Q: How does a binder grip a surface where greasy helical side chains lie among positive charges, next to a glycine-rich loop that offers little but backbone? That is the problem at this site on a bacterial protein containing an IS116/IS110/IS902 transposase C-terminal domain. The binder is a nanobody.

The target sequence is: MESPIWKEREELLTSVPGAGKKTAQALIAELPELGEANREEIAKLVGLAPLNRDSGTYRGKRTTWGGRTAVRSSLYMAALSATRFNDKISAFYHRLMDRGKAQKVALVAAMRKLLVMLNTMVKNGTKWNPDLHTSSS

The starting nanobody is: QVQLVESGGGLVQPGGSLRLSCAASRSLSSFIVAGWYRQAPGKERESVASHLLDGNIFYADSVKGRFTISRDNAKNTVYLQMNSLKPEDTAVYYCTTVDKDTFAESWGQGTQVTVSS

A: It has to cover the nonpolar patches while finding partners for the polar groups it buries. All the structures and binding effects discussed here are computed, and none is measured. Numbering runs sequentially along each chain, without an antibody numbering scheme.

Q: How does the starting nanobody sit?

A: Its CDR1 residues I32 and V33 lie against a target helix bearing M77, L80 and R84, while framework residues Y37 and S47 meet the R84 and F85 end of that helix. CDR2 stretches from there to the target's G18–G20 loop and K22, just beyond it. CDR3 reaches the target's Y76, R84, Q103 and K104.

Q: What does V98I, in the nanobody's CDR3, do?

A: It is predicted to bind about as well as the start. Valine only grazes the target's L80 and R84, and isoleucine does the same, so the added carbon finds nothing new to cover. The starting sequence remains the working design.

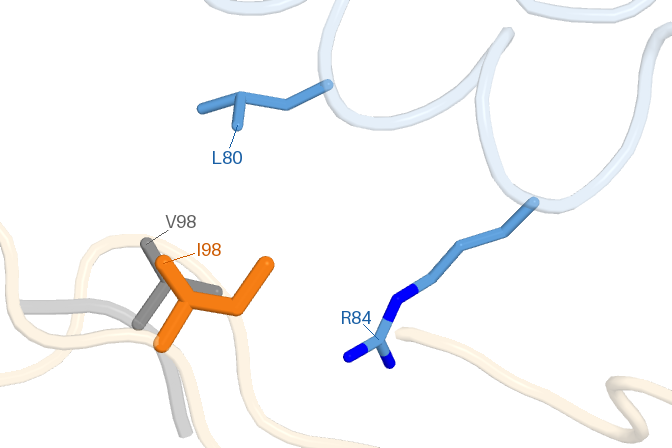
V98I beside the target's L80 and R84, with the old side chain in gray, the new one in orange and target residues in blue. Only one of the repeated predictions is pictured each time, with dashes for its possible hydrogen bonds; a bond that most other predictions lack is treated as absent in the text.

Q: What about F103Y, also in CDR3?

A: No real change in affinity is expected. Phenylalanine rests against the target's Y76 and K104, whereas tyrosine keeps only Y76 and forms no hydrogen bond to the target with its hydroxyl. Elsewhere, the binder's N56 picks up the target's G20. The mutation is not kept.

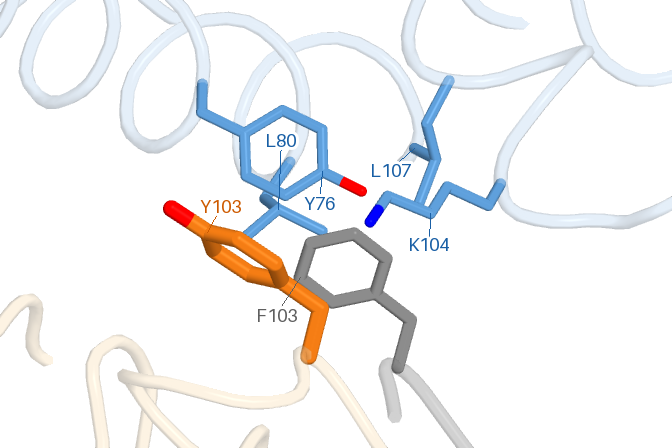
F103Y with the target's Y76, L80, K104 and L107.

Q: How does D54N in CDR2 fare?

A: This design is predicted to bind better, and it becomes the working design. Both residues lie against the target's M77 and make a backbone hydrogen bond with K22. The binder's N56 gains contact with G20, while its V33 loses L80. These small shifts do not clearly explain the gain. Perhaps a neutral amide is easier than a carboxylate to shield from water beside methionine, especially as the aspartate makes no salt bridge with K22.

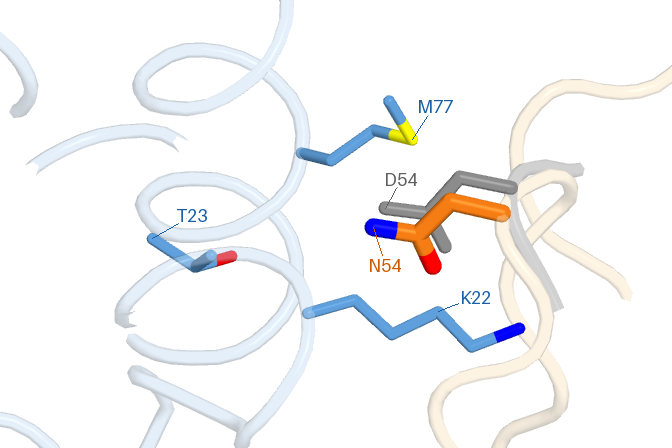
D54N with the target's K22, T23 and M77.

Q: And F58A, further along CDR2?

A: It is expected to reduce affinity. The phenyl ring spans the target's G18, A19 and G20 on one side and S81 and F85 on the other. Alanine reaches only F85, and the binder's N56 also loses G20. The ring probably matters because it fills the space between loop and helix, so F58 stays.

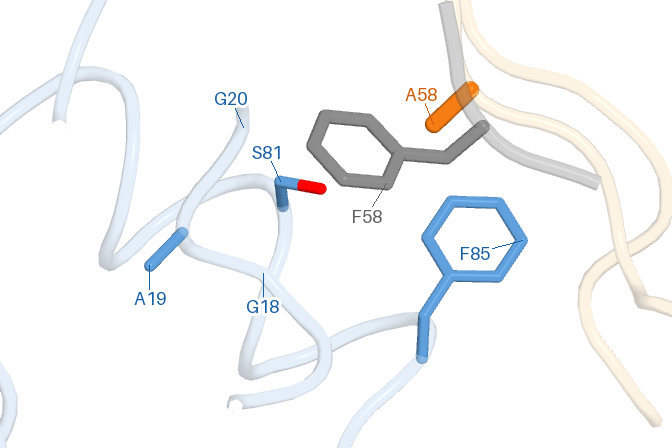
F58A with the target's G18, A19, G20, S81 and F85.

Q: What happens with V33L in CDR1?

A: The nanobody is predicted to bind better. In the working design, valine just brushes the target's R84, while the longer leucine settles against it. Arginine has a hydrocarbon stem beneath its charged tip, so a nonpolar neighbor can plausibly gain by covering it. The working design is now V33L/D54N.

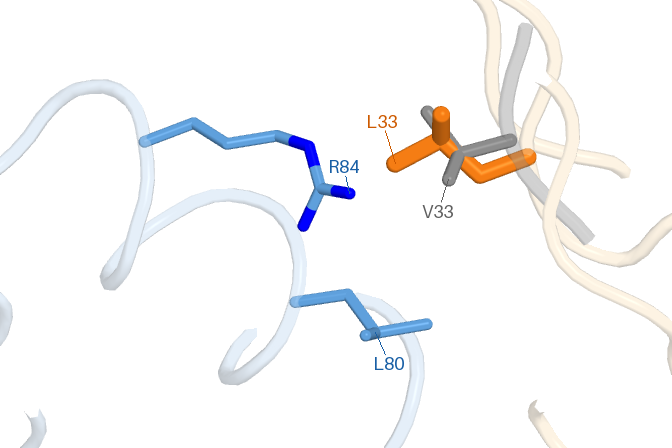
V33L with the target's L80 and R84.

Q: What is the effect of F58Y?

A: A large reduction in affinity is expected. Tyrosine keeps the contacts with the target's G18, G20, S81 and F85, loses A19, and hydrogen-bonds to the backbone of G18 and G20. The binder's L33 and Y37 also gain contacts with L80 and R84, respectively. These additions do not account for a loss. One possibility is that the space fits phenylalanine so closely that a hydroxyl displaces the ring, or costs more to strip of water than its bonds repay. F58 is retained.

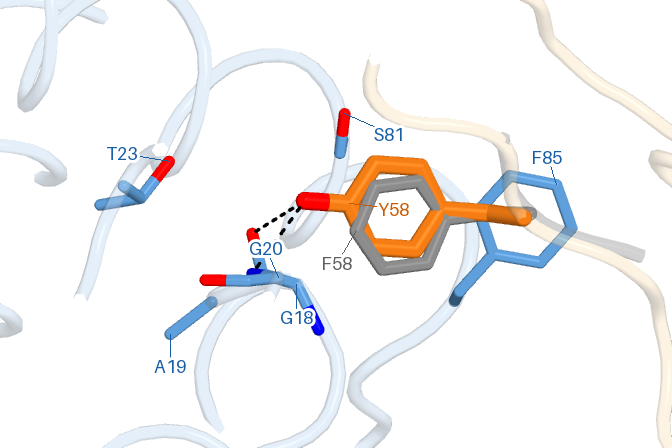
F58Y with the target's G18, A19, G20, T23, S81 and F85.

Q: And F58G?

A: It is predicted to bind worse than the working design. Without a side chain, the position loses the target's G18–G20 loop and only skims S81 and F85. A new contact between the binder's L33 and the target's L80 does not make up for that. As with alanine, the likely cost is the space left empty, and the mutation is dropped.

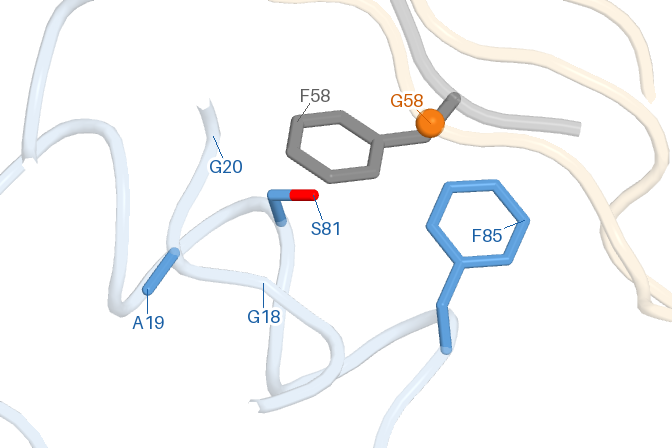
F58G with the target's G18, A19, G20, S81 and F85.

Q: What does L52G do in CDR2?

A: This design is predicted to bind far worse and is set aside. Leucine lies against the target's M77, a natural pairing of nonpolar side chains. With glycine, no reliable binding arrangement emerges, so its contacts cannot be described. Losing that cover for M77, and perhaps loosening CDR2, could be responsible.

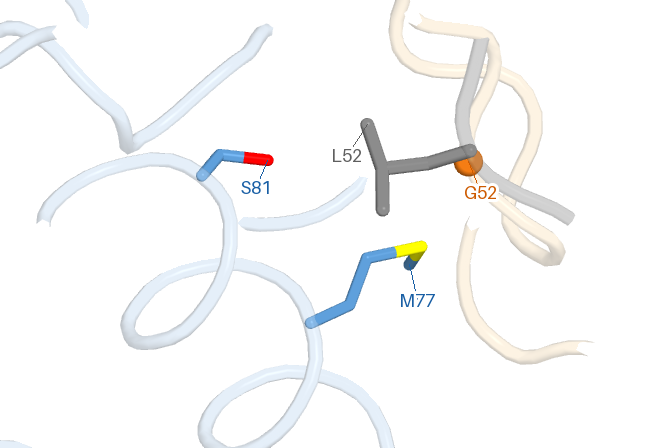
L52G with the target's M77 and S81.

Q: How about L52Y?

A: It is expected to reduce affinity sharply. Tyrosine keeps the target's M77, adds L80 and S81, and hydrogen-bonds to the S81 backbone, while the binder's L33 gains L80. The contacts alone do not explain the result. Taken with glycine, it suggests a space suited to a medium-sized aliphatic group, where a rigid ring with a polar tip fits awkwardly. L52 stays.

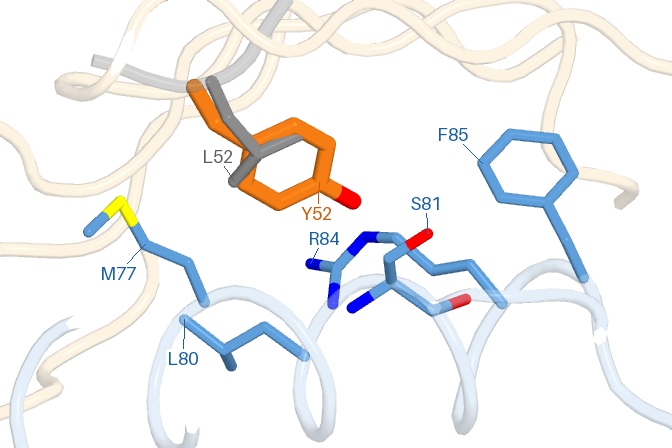
L52Y with the target's M77, L80, S81, R84 and F85.

Q: What comes of F103M?

A: Predicted binding is essentially unchanged. In the current model, phenylalanine contacts the target's Y76, and the flexible methionine extends to K104 and L107 as well. The binder's L33 also gains L80, and its Y37 gains R84. Touching more of the target brings no evident benefit here, so the working design keeps F103.

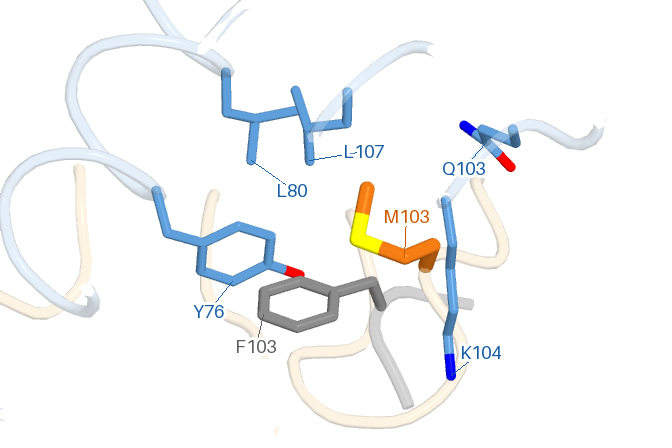
F103M with the target's Y76, L80, Q103, K104 and L107.

Q: And N54Y?

A: The nanobody is predicted to bind much worse. Asparagine sits against the target's K22 and M77, whereas the tyrosine variant cannot be placed on the target with any certainty. Since aspartate and asparagine are both accommodated, the ring may simply be too bulky for this spot. N54 is kept.

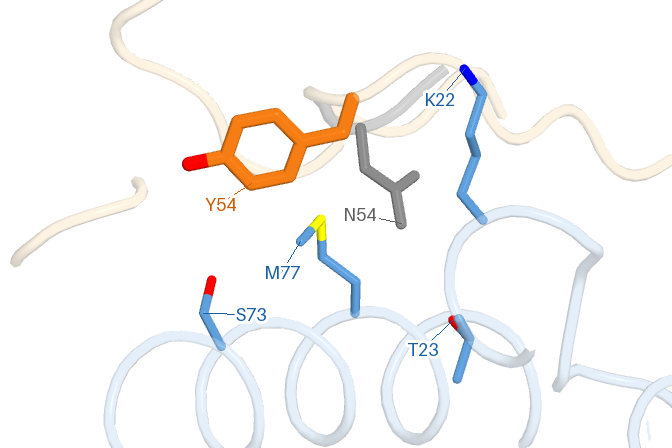
N54Y, laid onto the earlier design's pose, with the target's K22, T23, S73 and M77.

Q: What does G55E, next door in CDR2, change?

A: It is expected to leave affinity about where it is. Glycine makes only glancing contact with the target's K22, and glutamate has no consistent contact with the target. It probably points into water, so being near a lysine is not enough to make the charge useful. The mutation is not carried forward.

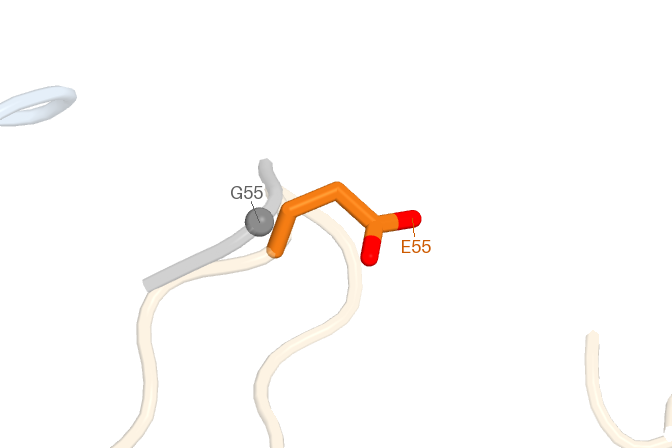
G55E, with no target residue close enough to be drawn.

Q: How does N56D fare?

A: It is expected to enhance affinity. Asparagine already lies against the target's G20 and K22 and hydrogen-bonds to T23 and the K22 backbone. Aspartate keeps all of this and extends the backbone bonding to K21 and T23, while the binder's N54 gains a hydrogen bond to T23.

These target residues begin a helix, where backbone NH groups lack their usual partners and the local field is positive. A carboxylate accepts hydrogen bonds through both oxygens, so it likely caps this helix end better than an amide does. The working design becomes V33L/D54N/N56D.

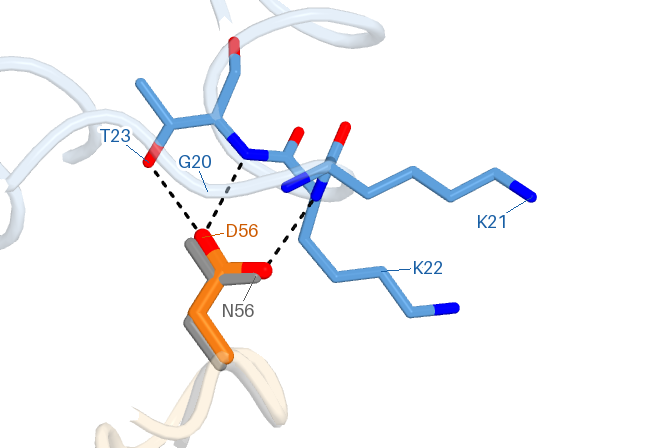
N56D with the target's G20, K21, K22 and T23.

Q: What about D56R?

A: Binding is predicted to be far worse. Aspartate's hydrogen bonds to the target's K21–T23 backbone give way to a model with no dependable placement of the nanobody. Arginine is long, positive and a hydrogen-bond donor, which presumably makes it a poor match for backbone NH groups flanked by lysines. D56 remains.

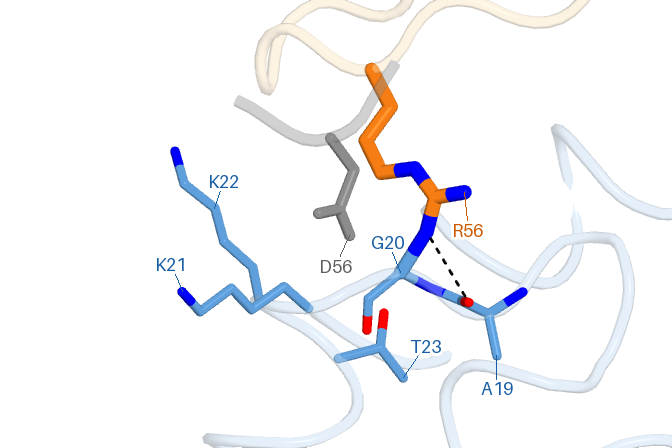
D56R with the target's A19, G20, K21, K22 and T23.

Q: What is the outcome of F103T?

A: It is predicted to bind about equally well. In this working design, phenylalanine touches the target's Y76, K104 and L107, and the small, polar threonine holds only Y76. Giving up those contacts at no clear cost suggests that they contribute little. The working design is unchanged.

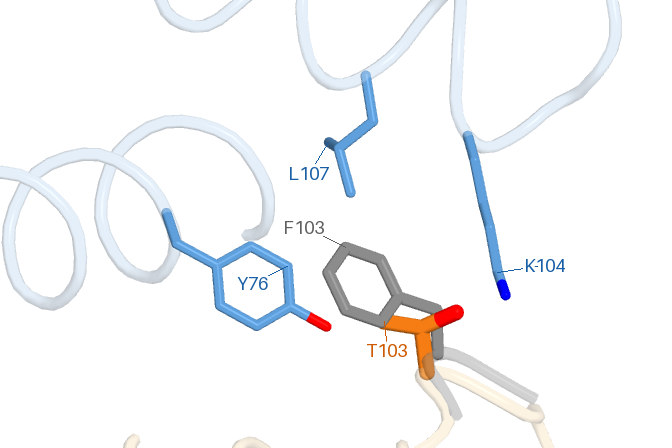
F103T with the target's Y76, K104 and L107.

Q: And F103L?

A: Expected affinity holds steady. Leucine keeps the target's K104 and L107, loses Y76, and makes a backbone hydrogen bond with Q103. Elsewhere, the binder's L33 gains L80 and its Y37 gains R84. The position seems to exchange one set of contacts for another with little consequence, and F103 stays.

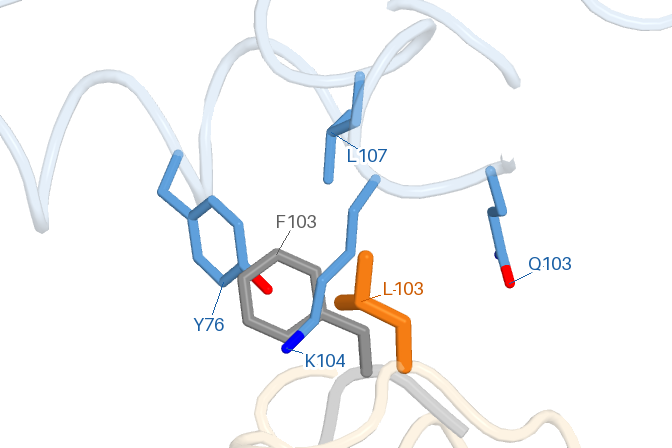
F103L with the target's Y76, Q103, K104 and L107.

Q: Which design comes out best overall?

A: V33L/D54N/N56D, which is predicted to bind far better than the start and has a confidently modelled interface.

Its sequence is: QVQLVESGGGLVQPGGSLRLSCAASRSLSSFILAGWYRQAPGKERESVASHLLNGDIFYADSVKGRFTISRDNAKNTVYLQMNSLKPEDTAVYYCTTVDKDTFAESWGQGTQVTVSS

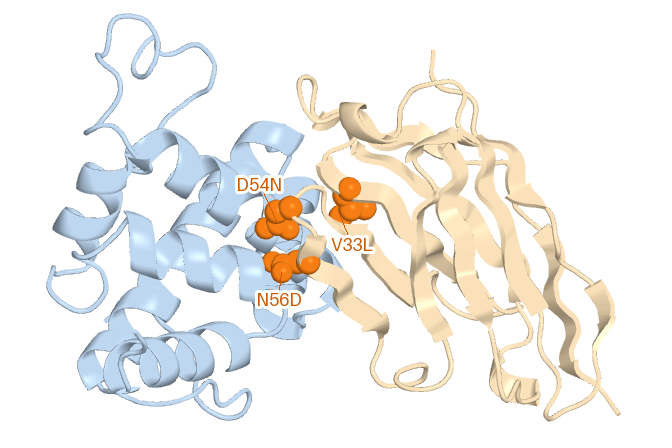
The whole final complex, with the target in pale blue, the binder in pale orange and the side chains that differ from the start as orange spheres.

Q: What does this target want from a binder?

A: The predictions put the greatest demands on CDR2. They favor aspartate at binder position 56 to meet the backbone of the target's K21–T23, and a compact, neutral asparagine at 54 beside K22, T23 and M77. They also favor leucine at 52 against M77, and phenylalanine at 58 between the G18–G20 loop and S81 and F85.

In CDR1, leucine is preferred to valine at 33, against the target's R84. In the final model that arginine also takes a hydrogen bond from the binder's Y37 and a salt bridge from E105, while I32 covers the target's M77 and L80, though none of those three binder positions is varied here. Position 103 tolerates varied side chains without a predicted gain, and the single mutations at 55 and 98 make little difference.

The predictions argue against arginine at 56, glycine at 52, glycine or alanine at 58, and tyrosine at 52, 54 or 58. They favor side chains matched in size and polarity to each spot, even over ones that make more contacts.